The starting design is an antibody Fv, a heavy and a light variable domain, set against a CoA-binding domain-containing protein from Pezizomycotina. All structures and binding outcomes here are computed predictions, and none comes from an assay.

Target sequence: METAIRTFFANPRFAVVGASSDTAKYGYKVFAWYLSHGLPVTGINPKTPTILEQQTVPGLDSLEAPSETSVSIITPPAITLKTVERAKELGIKVVWCQPGSENEEVLQFAKNNGITCIANGACVLVDGENGLKLAGRDWKL

Starting design: VH: QVQLQQWGAGLLKPSETLSLTCGVYGESVLRHPWSWVRQPPGKRLEWIGEIDQFGLTNYHPSLKSRVTISLDMSKNQFSLNLTSVTAADTAVYFCARMNERSRLSLDPWGQGTLVTVSS VL: DIQMTQSPSFVSASVGDRVTITCRASQGINRFLAWYQQKPGKAPKLVIYAASRLQSGVPSRFSGSGSGTEFTLTISSLQPEDFATYYCQHPQSYISFGQGTKLEIK

Folding the sequences together gives this model.
Amino acid sequence: METAIRTFFANPRFAVVGASSDTAKYGYKVFAWYLSHGLPVTGINPKTPTILEQQTVPGLDSLEAPSETSVSIITPPAITLKTVERAKELGIKVVWCQPGSENEEVLQFAKNNGITCIANGACVLVDGENGLKLAGRDWKL
Amino acid sequence: QVQLQQWGAGLLKPSETLSLTCGVYGESVLRHPWSWVRQPPGKRLEWIGEIDQFGLTNYHPSLKSRVTISLDMSKNQFSLNLTSVTAADTAVYFCARMNERSRLSLDPWGQGTLVTVSS
Amino acid sequence: DIQMTQSPSFVSASVGDRVTITCRASQGINRFLAWYQQKPGKAPKLVIYAASRLQSGVPSRFSGSGSGTEFTLTISSLQPEDFATYYCQHPQSYISFGQGTKLEIK
Repeated sequence: METAIRTFFANPRFAVVGASSDTAKYGYKVFAWYLSHGLPVTGINPKTPTILEQQTVPGLDSLEAPSETSVSIITPPAITLKTVERAKELGIKVVWCQPGSENEEVLQFAKNNGITCIANGACVLVDGENGLKLAGRDWKL
Repeated sequence: QVQLQQWGAGLLKPSETLSLTCGVYGESVLRHPWSWVRQPPGKRLEWIGEIDQFGLTNYHPSLKSRVTISLDMSKNQFSLNLTSVTAADTAVYFCARMNERSRLSLDPWGQGTLVTVSS
Repeated sequence: DIQMTQSPSFVSASVGDRVTITCRASQGINRFLAWYQQKPGKAPKLVIYAASRLQSGVPSRFSGSGSGTEFTLTISSLQPEDFATYYCQHPQSYISFGQGTKLEIK
């Protein structure tokens, strides 16, 4: 777990798949967490072009530097599987499945394809600041 | 360490507006989401809503039409307004911080304010 | 919305007893459950977060367990200062509290 989280926060860029403008949803809360910590983050939402005054992109294909981007995922497991399959094709090396986003098929795909997958109840809202410390990374308070 | 102090009028007549303020000491009000919670006499804790560091709110659906939670960055405070009160709004009202370091938990809490709505 | 149900509603126990309080969620909530202690006239105090992690400054006789829909708070050897009402809480979407369990000395 700690090694995977350190790897996650070692990348210079972040993305949130399932970013949301609905303040009751984890997709909003996770995206807001990155912004409030001053981390370079792209929100991914196929329908909503702007969240928290930040321009979103519709999918992983729109990321500028996918191989240098760590991806937080807040989607149902079937969508998560498609997301991680595309992540492999784009050279994304590390993903964080928020609670409820993964199933066994997602975990097996990541393992078979050399993608580091943080899962099993790990939550960036809970473990993220400690993860930043482990990676030796500064953040905005 | 962070401390919360709250104040506001404790006795209201029906149809008035409940107005409470929570002062945040030891960190910026912009660091965390902040909640209001109430407890009617002898009953469970009821979450009212929260305001986050971007000034966006999330209210319990049963209260959404009557609740406003606001930030005052210059005073490092946040506030609760609840309009059109009735006897059912009689409760002890608490402010609390949603502490990420306490893993999505409310900590610390303010001291509580008893608000009584007369008949 | 997710409903939190506590049992029992009331516990009468002696100093030194082992006490277990249960909280059940209407849907799976993973490990995202907190336990609070509230004494009369006081604000709640966080005891356990993330189902099983002890908050700083809380005595080690308190422990939590569970995941999914069933959770327990255990006090391994009850002390006089432990008499209070205990609430469980889930922080997703709209924060939900259990109805409380009042713990009294026999």

Residues are numbered sequentially along each chain, and those not marked heavy or light belong to the target. The antibody sits on a largely helical surface. CDR-H2 covers Thr23, Ala24, Tyr28 and the stretch from Ala32 to Ser36, while CDR-H3 meets Leu125, Val126 and Glu129. The light chain rests against Ala24, Tyr26 and Pro99. Each round is compared with the running best, initially this design.

## Round 1

Q: If we change heavy Asn58 to Tyr, does the antibody hold the target any differently?

A: Yes, its predicted hold is far weaker. Asn58, in CDR-H2, lies against Thr23 and Ala24. The variant has no reliable pose, but a large ring may crowd that target loop.

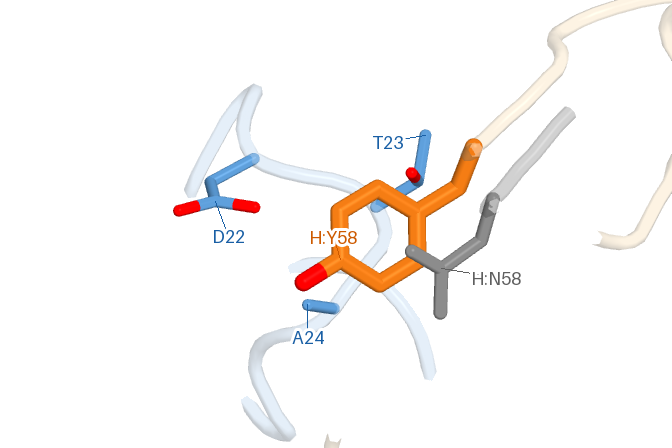
Heavy Asn58 to Tyr near Asp22, Thr23 and Ala24, with the old side chain gray, the new one orange and target residues blue. The close-ups each come from a single predicted structure, whose polar contacts are dashed; the description keeps to bonds found in a majority of the models.

## Round 2

Q: Should I prioritize light Ser93 to Gly?

A: No, predicted binding falls. Ser93, in CDR-L3, only grazes Ala24, and the variant's placement is uncertain. Contacts explain little here, though glycine may loosen the loop.

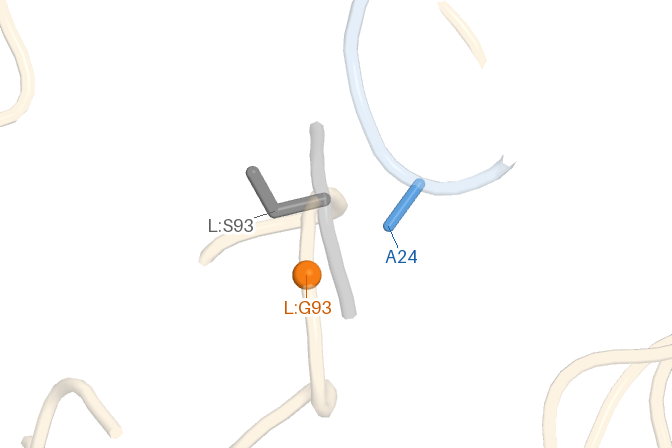
Light Ser93 to Gly beside Ala24.

## Round 3

Q: Is heavy Leu56 to Pro an upgrade or a downgrade?

A: A large predicted downgrade. Leu56, in CDR-H2, nestles against Thr23 and Tyr28. No dependable pose emerges with proline, which has less reach and may distort the backbone.

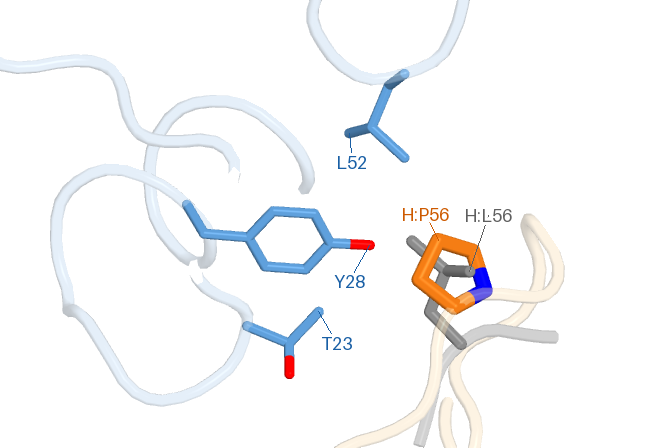
Heavy Leu56 to Pro near Thr23, Tyr28 and Leu52.

## Round 4

Q: Is binding lower or higher after heavy Leu56 to Phe?

A: Lower, as modelled. Phenylalanine keeps leucine's hydrophobic character, but the complex is too uncertain to assign contacts. A broad, rigid ring may fit poorly beside Thr23 and Tyr28.

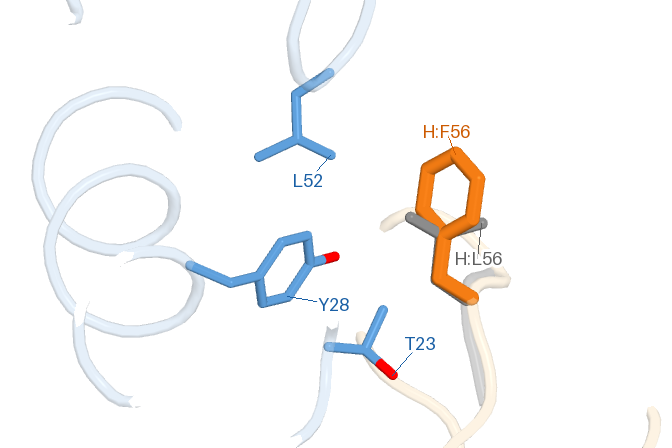
Heavy Leu56 to Phe near Thr23, Tyr28 and Leu52.

## Round 5

Q: Does swapping heavy Leu104 to Phe alter the hold?

A: Yes, it is predicted to weaken. Leu104, in CDR-H3, makes hydrophobic contact with Leu125 and Val126. The variant has no settled pose, perhaps because the ring is too bulky against this helix.

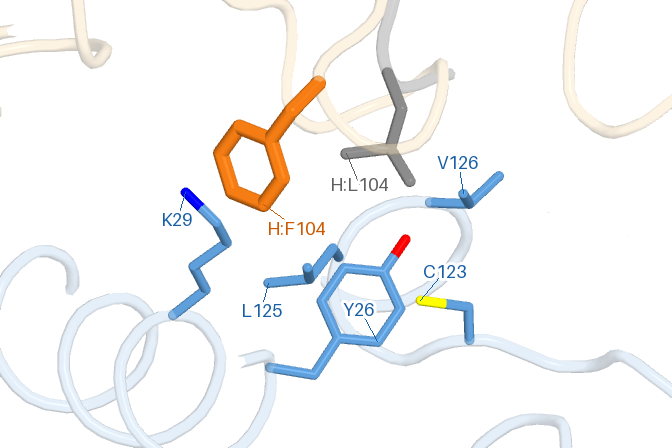
Heavy Leu104 to Phe among Tyr26, Lys29, Cys123, Leu125 and Val126.

## Round 6

Q: Does heavy Glu50 to Asp deserve priority?

A: No, expected binding drops. Glu50, in CDR-H2, forms a salt bridge with Lys29. Aspartate keeps the charge but is one carbon shorter and may not reach, although its pose is too doubtful to tell.

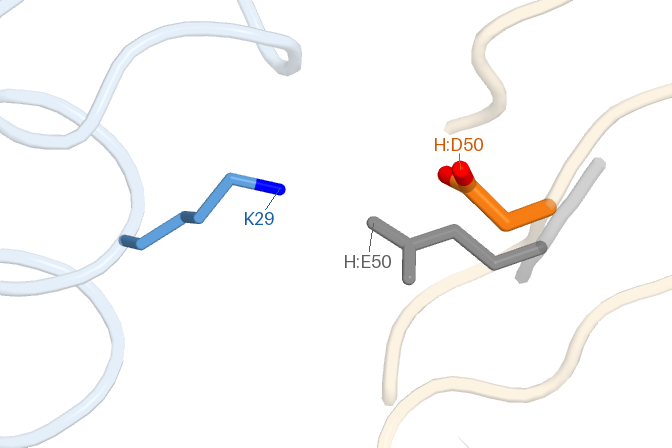
Heavy Glu50 to Asp beside Lys29.

## Round 7

Q: Are heavy Leu104 to Met and light Gln92 to Tyr, together, an upgrade or a downgrade?

A: A steep downgrade in the prediction. Leu104 lies on Leu125 and Val126, and Gln92, in CDR-L3, on Tyr26. The variant cannot be placed reliably, and neither change can be blamed alone.

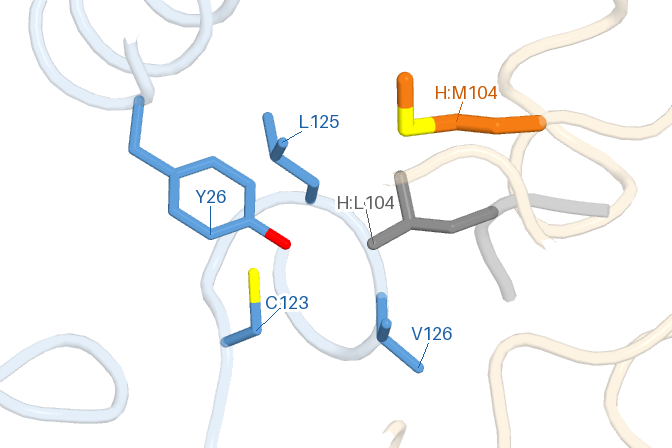
Heavy Leu104 to Met near Tyr26, Cys123, Leu125 and Val126.

## Round 8

Q: Does binding go down or up with heavy Leu56 to Lys?

A: Far up, by prediction, and this becomes the running best. Lysine keeps the contacts with Thr23 and Tyr28 and adds Leu52, while heavy Leu104 picks up Tyr26. No salt bridge appears for the lysine, so the benefit probably comes from a long, flexible chain that fits where proline and phenylalanine do not.

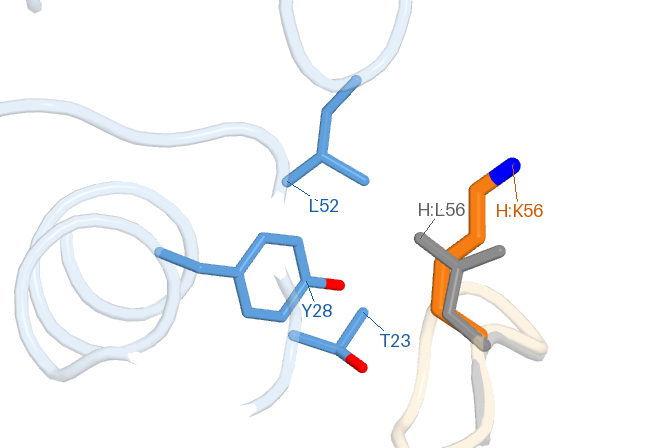
Heavy Leu56 to Lys near Thr23, Tyr28 and Leu52.

## Round 9

Q: With heavy Arg103 to Tyr and light Arg31 to Leu, does the antibody hold on differently?

A: Yes, it is predicted to hold better, and both changes join the running best. In CDR-H3, Arg103 offers a backbone-to-backbone hydrogen bond with Leu125, whereas tyrosine hydrogen-bonds to the Gly121 backbone and lies against Cys123 and Val126. In CDR-L1, Arg31 has no steady contact, and leucine just brushes Gly121.

Nearby, heavy Leu104 trades Tyr26 for Lys29, light Phe32 trades Cys123 for Tyr26, and heavy Glu100 no longer sits close to the like-charged Glu129. A ring with a polar tip plausibly suits this patch, but the credit belongs to the pair.

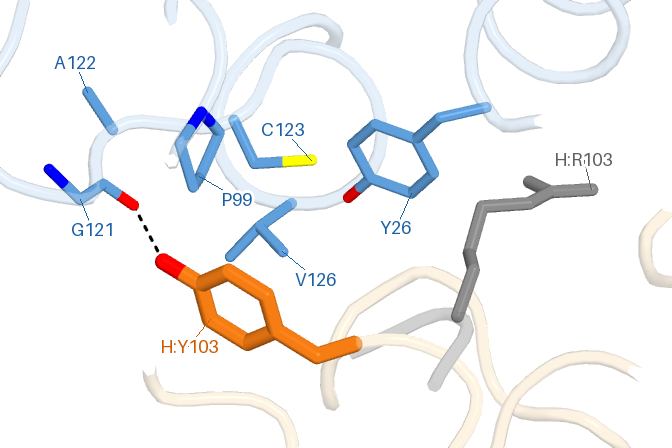
Heavy Arg103 to Tyr near Gly121, Cys123 and Val126, with the old binder laid onto the new pose.

## Round 10

Q: Should heavy Lys56 to Ala be a priority?

A: No, predicted binding falls sharply. Alanine keeps Thr23 but loses Tyr28 and Leu52, supporting the idea that this position needs reach.

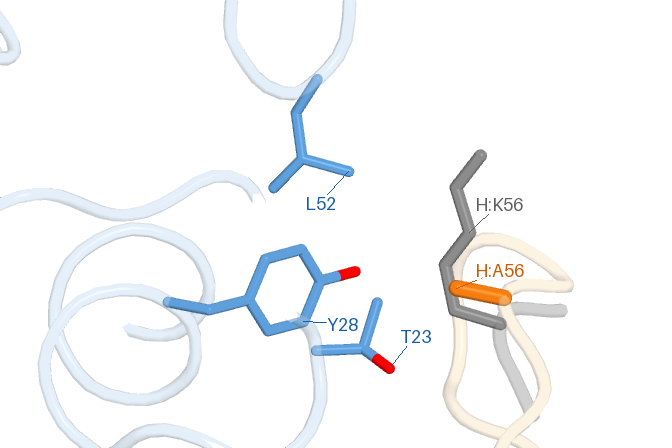
Heavy Lys56 to Ala near Thr23, Tyr28 and Leu52.

## Round 11

Q: Is heavy Arg101 to Gly a step up or down?

A: A step down, as computed. Arg101, in CDR-H3, forms a salt bridge with Glu129, while glycine only skims Leu125 and Val126. Losing the charge pair is the likely cost.

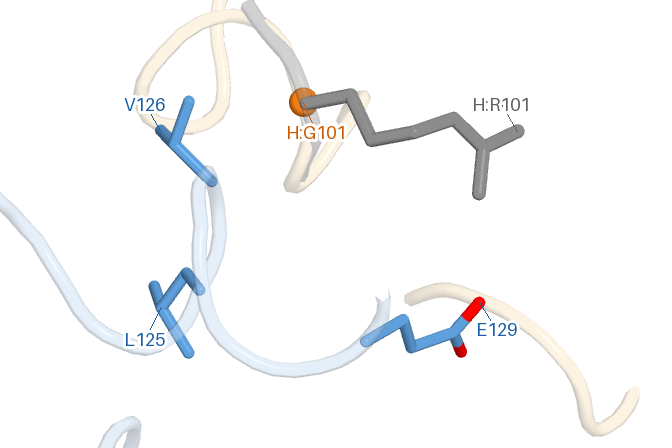
Heavy Arg101 to Gly near Leu125, Val126 and Glu129.

## Round 12

Q: Is binding lower or higher after light Arg53 to Glu?

A: Much lower in the model. Arg53, in CDR-L2, lightly touches Gly121 and Val126, and glutamate makes no lasting contact. Heavy Tyr103 gains a backbone hydrogen bond to Tyr26, which heavy Leu104 also contacts again. These shifts do not explain so large a drop, though a negative charge may be unwelcome on the Glu129 side of the site.

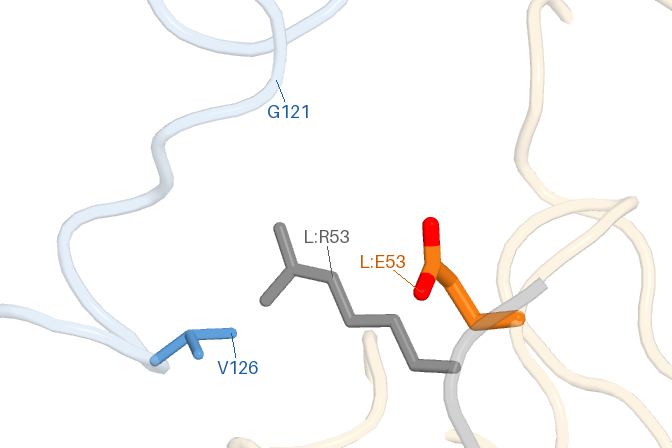
Light Arg53 to Glu near Gly121 and Val126.

## Round 13

Q: If we change heavy Arg31 to Leu, is the hold any different?

A: Yes, the predicted hold is much poorer. In the running best, this CDR-H1 arginine forms a salt bridge with Glu129 and leans on Leu141. The variant has no trustworthy pose, and leucine's inability to pair with the acid is a plausible cause.

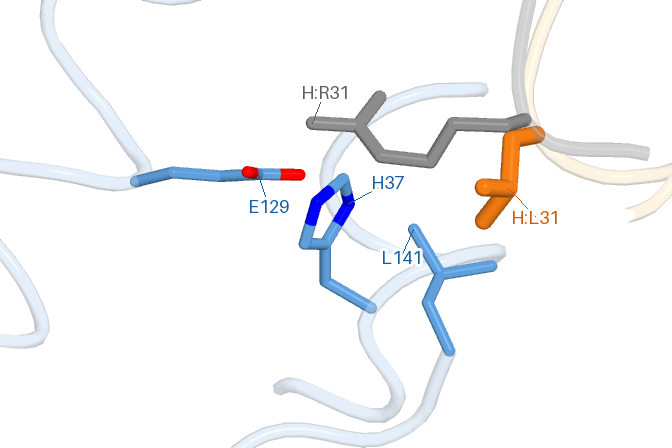
Heavy Arg31 to Leu near His37, Glu129 and Leu141.

## Round 14

Q: Should I put light Gln92 to Leu high on my list?

A: Yes, predicted binding rises, and the change enters the running best. Leucine keeps glutamine's contact with Tyr26 and adds Lys29. Light Asn30 also gains Gly100, and light Leu31 settles against Gly121. A compact hydrophobic side chain seems to suit the tyrosine ring and the lysine's carbon stem.

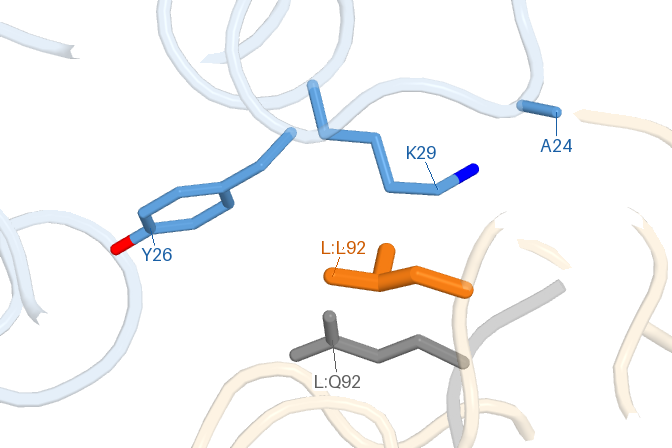
Light Gln92 to Leu near Ala24, Tyr26 and Lys29.

## Round 15

Q: Do heavy Tyr103 to Ile and light Phe32 to Trp make an upgrade or a downgrade?

A: A large predicted downgrade. Isoleucine keeps Val126 but loses Cys123 and the hydrogen bond to Gly121. Tryptophan, in CDR-L1, touches Tyr26 and Pro99 as phenylalanine does. Light Arg53 gains a hydrogen bond to the Gly121 backbone, but light Asn30 loses Gly100, and light Leu31 loses Pro99 and Gly121. The missing tyrosine, the bulkier tryptophan or both could be responsible.

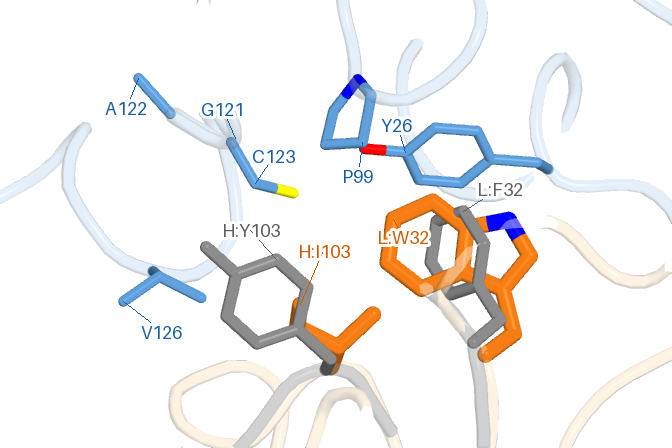
Heavy Tyr103 to Ile and light Phe32 to Trp among Tyr26, Pro99, Gly121, Cys123 and Val126.

## Round 16

Q: Does heavy Asp52 to Ile leave binding lower or higher?

A: Far lower, by prediction. Asp52, in CDR-H2, both touches and hydrogen-bonds to Tyr28. Isoleucine contacts Tyr28 and Thr23 but cannot make that bond. Heavy Gln53 loses its hydrogen bond to Ser36, heavy Thr57 its backbone bond to Thr23, and light Leu31 its contact with Gly121. Heavy Asn58 gains hydrogen bonds to Thr23 and heavy Gln53 meets Ala32, apparently without compensating. The aspartate may organize the whole loop.

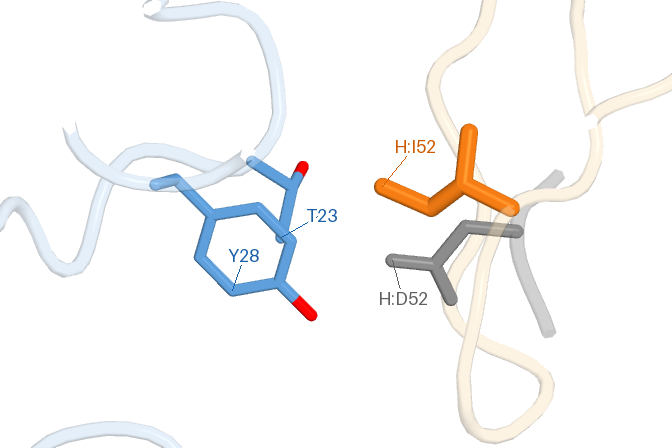
Heavy Asp52 to Ile near Thr23 and Tyr28.

## The overall best

The design from round 14 is the best, carrying heavy Leu56 to Lys, heavy Arg103 to Tyr, light Arg31 to Leu and light Gln92 to Leu. Its predicted binding is far better than the start's, and its interface is modelled with confidence.

Final design: VH: QVQLQQWGAGLLKPSETLSLTCGVYGESVLRHPWSWVRQPPGKRLEWIGEIDQFGKTNYHPSLKSRVTISLDMSKNQFSLNLTSVTAADTAVYFCARMNERSYLSLDPWGQGTLVTVSS VL: DIQMTQSPSFVSASVGDRVTITCRASQGINLFLAWYQQKPGKAPKLVIYAASRLQSGVPSRFSGSGSGTEFTLTISSLQPEDFATYYCQHPLSYISFGQGTKLEIK

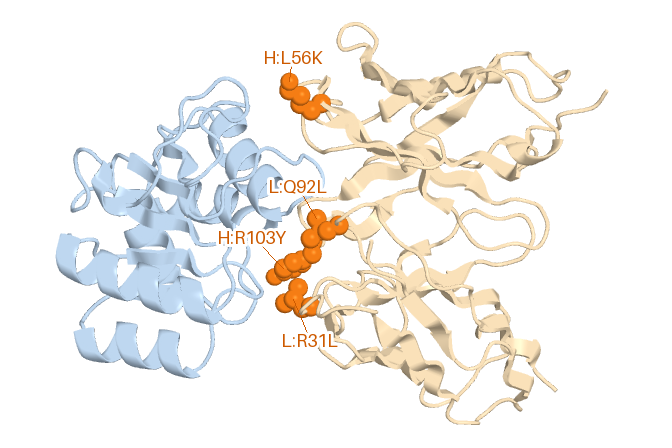
The final complex, with the target pale blue, the binder pale orange and side chains that differ from the start as orange spheres.

## What this target wants

The predictions favor charge partners for Lys29 and Glu129: a full-length glutamate at heavy 50 and arginine at heavy 31. Arginine is also preferred to glycine at heavy 101, although its salt bridge is not among the final contacts. Around Tyr28, they favor a hydrogen-bonding aspartate at heavy 52 and a long, flexible lysine at heavy 56 that reaches Leu52. Heavy Gln53 and Phe54, never varied, cover the helix around Ser36.

Leucines at light 92 and heavy 104 suit the surface formed by Tyr26, Lys29 and Leu125. Heavy Tyr103 and light Leu31 are favored as a pair around Gly121, with light Phe32 on Tyr26 and Pro99.

The predictions argue against aromatic rings at heavy 56, 58 and 104, proline or alanine at heavy 56, glycine at light 93, an acid at light 53, and hydrophobic replacements for heavy Arg31 or Asp52.